Designing a minibinder against an Actinomycetes DUF1844 protein

The target is a DUF1844 domain-containing protein from Actinomycetes.

Target sequence: MAQEPHSTSATRDLMRLSAVEILGAHATDLMTAAAVKLGLFENTEEEQDLAEARILIEALAGLINAAAPQLGHHHAAPLRDGLSTLQKAFREAQEIPDPPGEGPGEGQSRRR

Starting binder sequence: SISEAIEKLLKSPSGLIFLIVYLPHLFRKGKGKGKEAIEKAKEYILAFLEIQPPDKYESLLFYFSIMAAQNPNFKELAEFAEEEIKKR

Predicted complex (target, then binder):
Amino acid sequence: MAQEPHSTSATRDLMRLSAVEILGAHATDLMTAAAVKLGLFENTEEEQDLAEARILIEALAGLINAAAPQLGHHHAAPLRDGLSTLQKAFREAQEIPDPPGEGPGEGQSRRR
Amino acid sequence: SISEAIEKLLKSPSGLIFLIVYLPHLFRKGKGKGKEAIEKAKEYILAFLEIQPPDKYESLLFYFSIMAAQNPNFKELAEFAEEEIKKR
């Protein structure tokens, strides 16, 4: 029998994730939570809480910046696209927009 | 409506990550029958594969495999996506 069949290379046998995979998993969880706090999904419109969304988006930006070099460009790009989408949605939800560069997660990128 | 909004998001540059982010929410809504949520999720995966370029497929499988380690519903979706990609 092959030593490493498809079951070993399948996700089922990789129950212990590498650090990079753990960071990627948490990034997607933060994105989902932020999207919920922005009210972006059906039946979450009344759950909008911009203070909570700001906290989550700020943390997500930091996590992506830490994880991206290890994930590589092709796996980091979807996370950056998602962050940008959340930042845009946050701005559109604000009654009084933040000054340019002062939105959630924007300060971390600019300080590099 | 809702289906139209999701289709537009799947067509956008953020389509991959929207799919990854939306599907866990779909399972959390407590629709009562995980099978219905899984079948709807497969519909969105098929739409993604039709709309998005193939260079996005590796990242789809990467994120599905990571999420499958934490959410059993993603194991079935990852297997479905892998099989559908092989047909293309």

All structures and effects on binding described here are computed predictions, not measurements.

The first trial makes the mutation E58V in the starting binder, which serves as the template, and predicted affinity is essentially unchanged. The glutamate in the binder's helix 4 lies against target H75, whereas the valine lies against the neighboring H74. One histidine contact appears to be worth about as much as the other, and the template keeps E58.

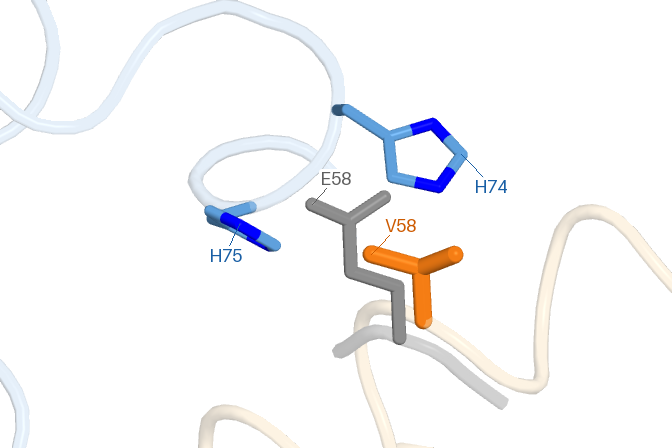
E58V beside target H74 and H75, with the old side chain in gray, the new one in orange and the target's residues in blue. Dashes in these pictures mark polar contacts in a single prediction; the text follows the consensus of the predictions, so the two can differ.

Y22K, in helix 2, gives a poorer predicted binder. The tyrosine rests against target F41 and E42, both in a loop, and hydrogen bonds to E42. With lysine, the complex cannot be modelled with confidence. A positive charge might seem a good partner for E42, but it probably cannot replace an aromatic ring against F41.

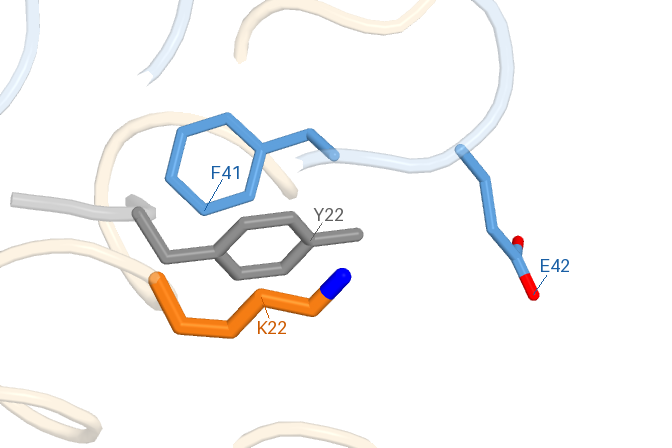
Y22K with target F41 and E42.

The pair F62T + K75D produces a large predicted loss. Binder F62, in helix 4, covers target L71 and H75, while binder K75, in helix 5, has no lasting contact with the target. The mutant has no reliable placement. Removal of the phenyl ring is a plausible cause, although the charge reversal could also disturb the binder.

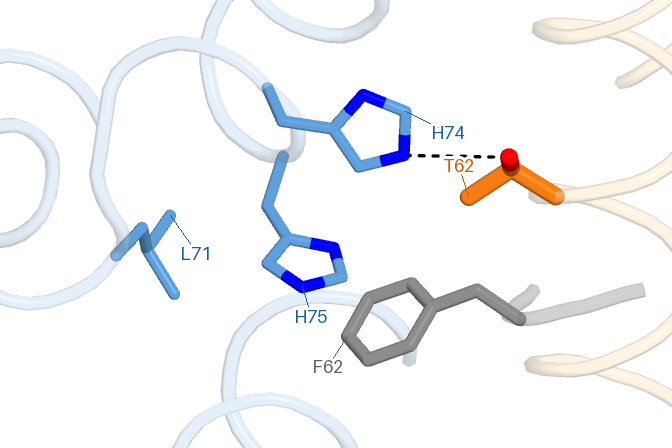
F62T with target L71, H74 and H75.

With F18M + S65Y, the design is predicted to bind worse. In the template, F18 of helix 2 only grazes target F41, and S65 of helix 4 makes no consistent contact. The position of the mutant on the target is uncertain, so the contacts cannot show which mutation is responsible.

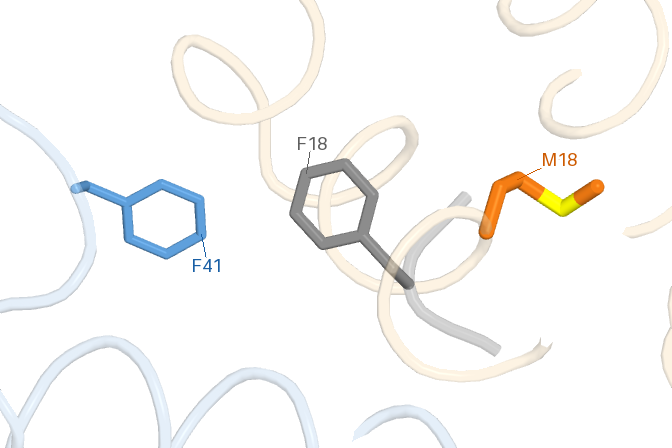
F18M with target F41.

H25Y brings a predicted gain. The histidine in helix 2 touches only target F41. Tyrosine keeps that contact, extends to target V36 and T44, and hydrogen bonds to the backbone of target E42. Its longer side chain seems well suited to this junction of helix and loop, offering a ring for the nonpolar groups and a hydroxyl for the exposed backbone. This design becomes the template.

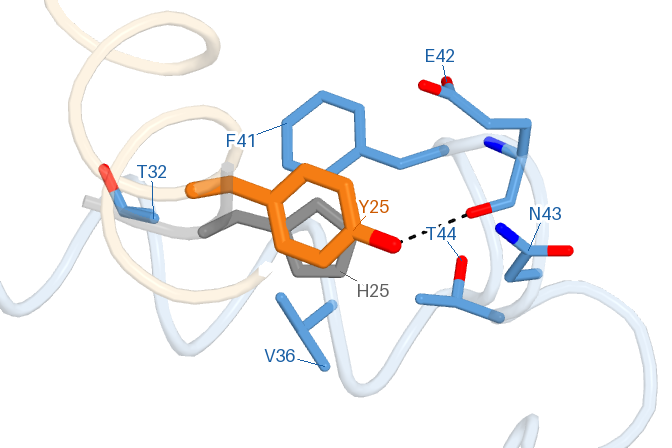
H25Y among target T32, V36, F41, E42, N43 and T44.

The modelled interface improves again with I17M + K35E. In helix 2, I17 contacts target P78 and G82, and the methionine adds D81 and T85 on the same target helix. Binder I20 also gains target M31, while binder V21 loses target F41. Position 35, in helix 3, stays clear of the target with either charge. The reach of the flexible methionine is the more obvious explanation, but neither mutation is tested alone. Both are carried forward.

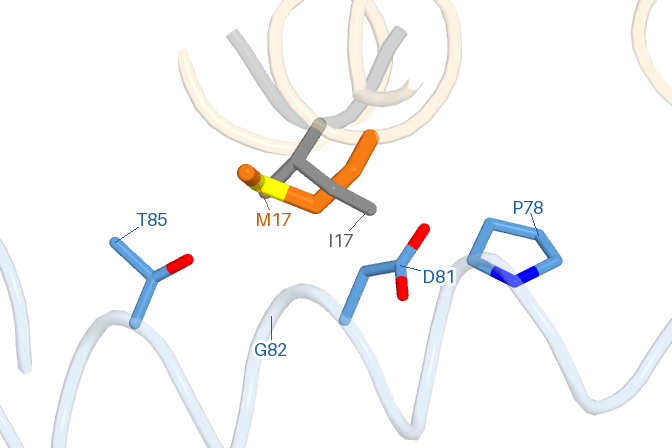
I17M with target P78, D81, G82 and T85.

After L16A, predicted affinity is much lower. The leucine in helix 2 sits against target P78, which alanine is too short to reach. The binder shifts on the target, and although M17 picks up target L79, it loses T85. Binder I20 leaves target M31, and a backbone hydrogen bond between binder D55 and target H74 disappears. The nonpolar contact between leucine and proline therefore seems to help position the whole binder.

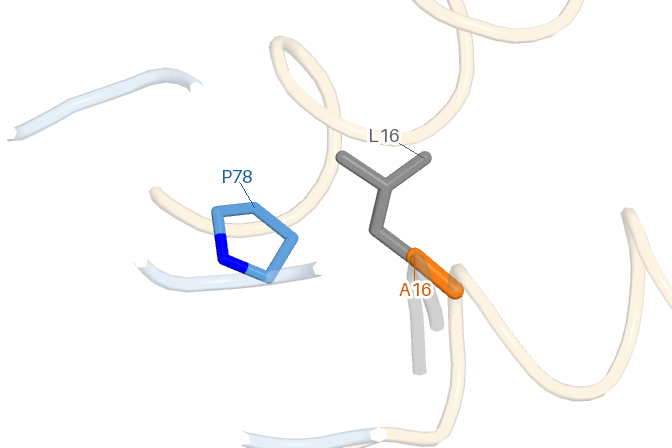
L16A with target P78.

A5K makes a poorer predicted binder. Neither residue at this helix 1 position holds a contact with the target. Elsewhere, binder S14 gains hydrogen bonds to target T85 and the D81 backbone, M17 exchanges target D81 and T85 for L79, and I20 loses target M31. These mixed, indirect changes offer no clear explanation.

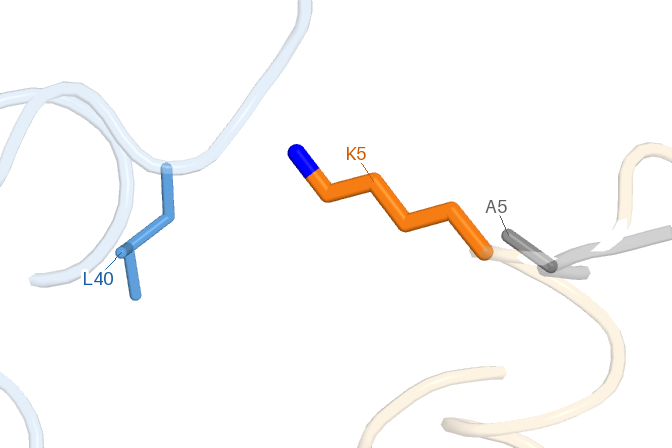
A5K with target L40.

The design carrying K29Y + A68P is predicted to bind far worse. Binder K29, in helix 2, forms a salt bridge with target E42, and tyrosine puts no contact in its place. Position 68 does not engage the target before or after, but proline lacks the amide hydrogen that a helix needs and may distort helix 4. The lost charge pair, the proline or both could be responsible.

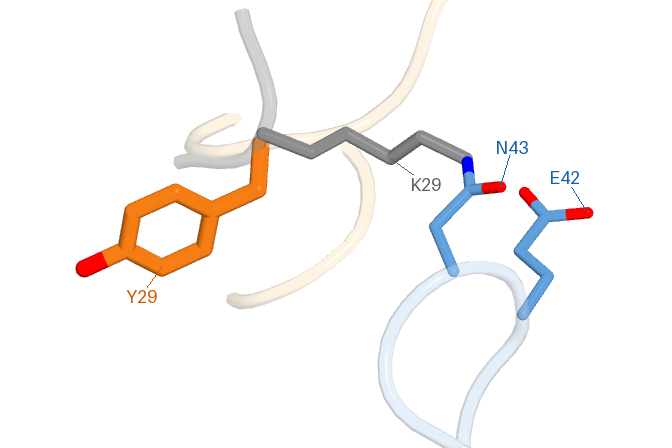
K29Y with target E42 and N43.

Q70R results in a predicted loss. The glutamine in helix 4 hydrogen bonds to target D29. Arginine forms a salt bridge with that aspartate and a hydrogen bond to target H26, while binder I20 loses its contact with target M31. The new polar interactions look attractive, but they may not repay the cost of ordering and desolvating a long, charged side chain. Q70 stays.

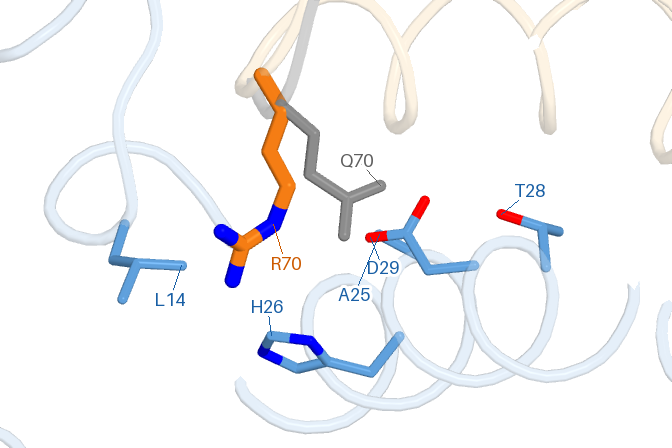
Q70R near target A25, H26, T28 and D29.

F18M + V21A yields a better predicted binder. In helix 2, F18 has no steady partner in this template, whereas methionine reaches target M31. Alanine retains the valine's contacts with target M31 and T32, including the backbone hydrogen bond to T32. Binder I6 and L9, in helix 1, now meet target F41, although M17 gives up target D81, G82 and T85. A smaller residue at 21 and a more flexible one at 18 may let the binder settle more closely. F18M was also part of an unfavorable pair, but the partner mutation and template differed, so its own effect remains unknown. Both mutations enter the template.

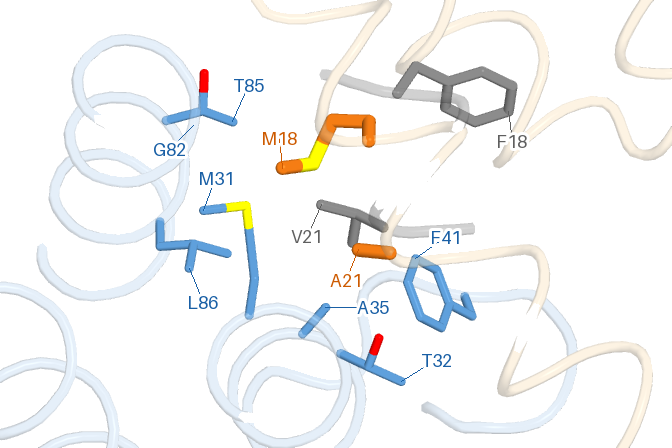
F18M + V21A with target M31, T32, A35, F41, G82, T85 and L86.

With L16Y, the modelled interface deteriorates sharply. Tyrosine still touches target P78, as leucine does, and binder M18 gains target T85 and L86. However, binder I6 and L9 lose target F41, and binder S3 loses target E42. The larger ring may pry the binder's N-terminal end away from the target loop. Together with L16A, this suggests that position 16 needs a nonpolar side chain of about leucine's size.

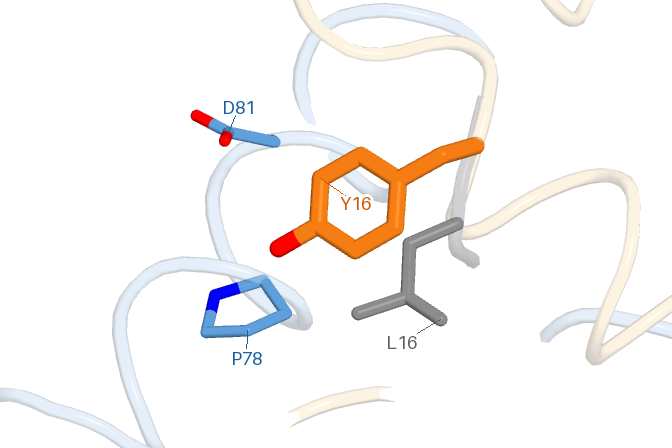
L16Y with target P78 and D81.

Predicted affinity is also much lower for M18Y. The methionine's contact with target M31 gives way to a glancing one with target F41, much like that of the original phenylalanine. Binder L9 and S3 also come away from target F41 and E42, respectively. A rigid aromatic ring apparently cannot follow the path that methionine takes toward M31.

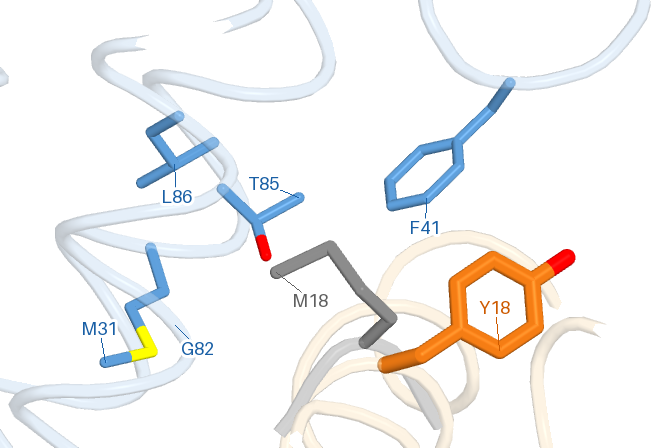
M18Y with target M31, F41, G82, T85 and L86.

A21N leads to a large predicted loss. The alanine fits against target M31 and T32. Asparagine hydrogen bonds to target D29 and T32, but it leaves M31 and the binder moves, breaking the contacts of binder S3, I6 and S14 with target E42, F41 and D81. New contacts form through binder I2 and M18, evidently without making up the difference. This closely packed site accepts valine or alanine, but seems unable to hold a polar amide without rearranging.

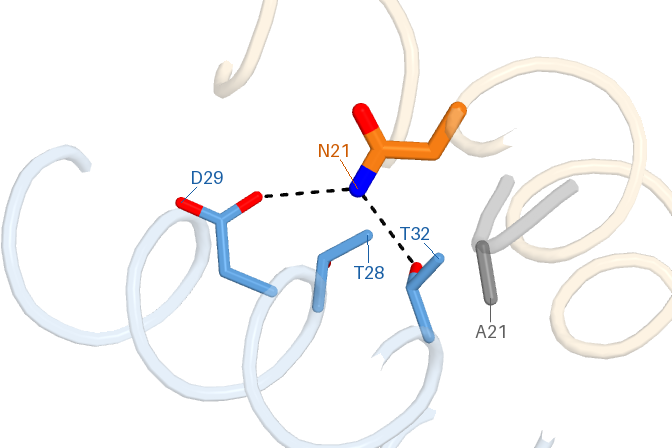
A21N with target T28, D29 and T32, with the old binder laid onto the new pose.

The combination A21P + S59A is a far poorer predicted binder. In the template, the backbone of A21 hydrogen bonds to target T32, and S59 in helix 4 hydrogen bonds to target H74. No dependable arrangement emerges for the mutant. Proline could bend helix 2 where it meets the target, and alanine lacks the serine hydroxyl, but the two effects cannot be separated.

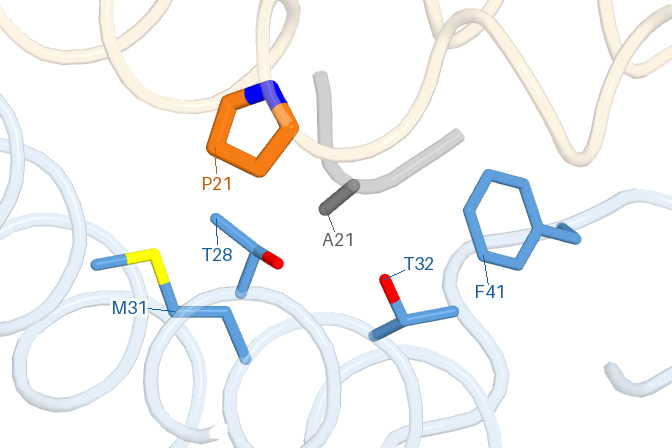
A21P with target T28, M31, T32 and F41.

With P24N, predicted affinity is higher. The proline in helix 2 only brushes target T32, whereas asparagine lies against it and hydrogen bonds to both T32 and target D29. Binder K40 gains a salt bridge with target E42 and binder M67 meets target A25, though I20 loses target T28, A21 loses target M31 and Y22 no longer packs against target E42. Asparagine reached the same partners from position 21, but from one helical turn farther along it seems to do so without displacing the binder. Removing a proline may also relax the helix. The mutation is kept.

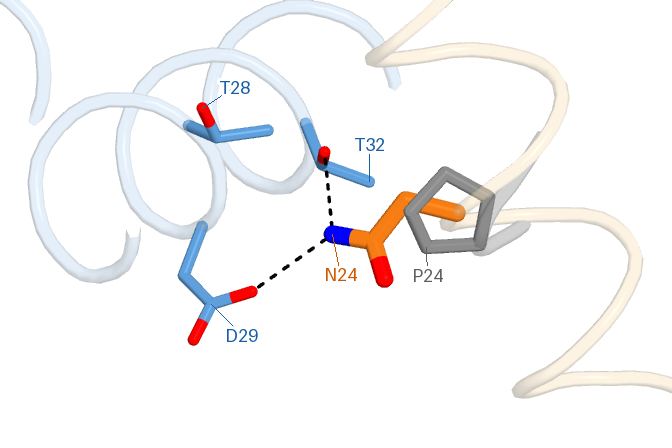
P24N with target T28, D29 and T32.

This design, carrying I17M + F18M + V21A + P24N + H25Y + K35E, is the best overall. It is predicted to bind far better than the starting design, and its interface is modelled with confidence.

Final binder sequence: SISEAIEKLLKSPSGLMMLIAYLNYLFRKGKGKGEEAIEKAKEYILAFLEIQPPDKYESLLFYFSIMAAQNPNFKELAEFAEEEIKKR

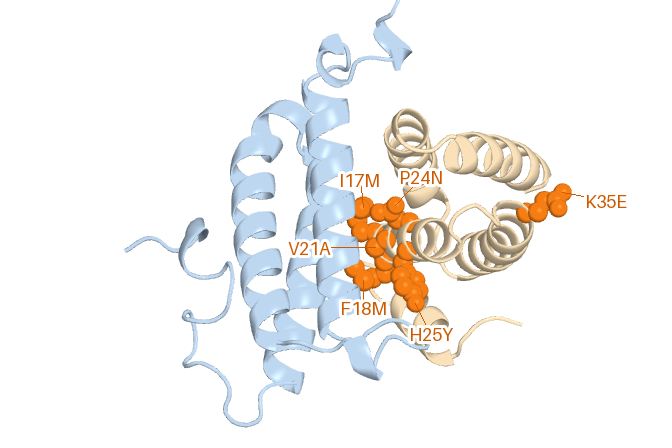
The final complex, with the target in pale blue, the binder in pale orange and the side chains that differ from the start as orange spheres.

Against this target, the predictions favor an interface centered on binder helix 2. It works best with leucine at 16 against target P78, flexible methionines at 17 and 18 around target M31, a small residue at 21 against target T32, and asparagine at 24 to hydrogen bond with target D29 and T32. The support for M17, M18 and A21 comes partly from paired mutations. Target F41 is best served by tyrosines at 22 and 25, joined by binder I6 and L9, while target E42 takes polar partners such as Y22 and K40. In helix 4, the favored design retains S59, F62 and Y63 against target H74 and H75, and I66, M67 and Q70 around target A25.

The predictions argue against alanine or tyrosine at 16, tyrosine at 18, asparagine at 21, lysine at 5 or 22, and arginine at 70. Paired mutations give more tentative warnings against removing F62 or K29 and against introducing prolines into the contacting helices. New hydrogen bonds and salt bridges appear to help only when the binder's overall fit is preserved.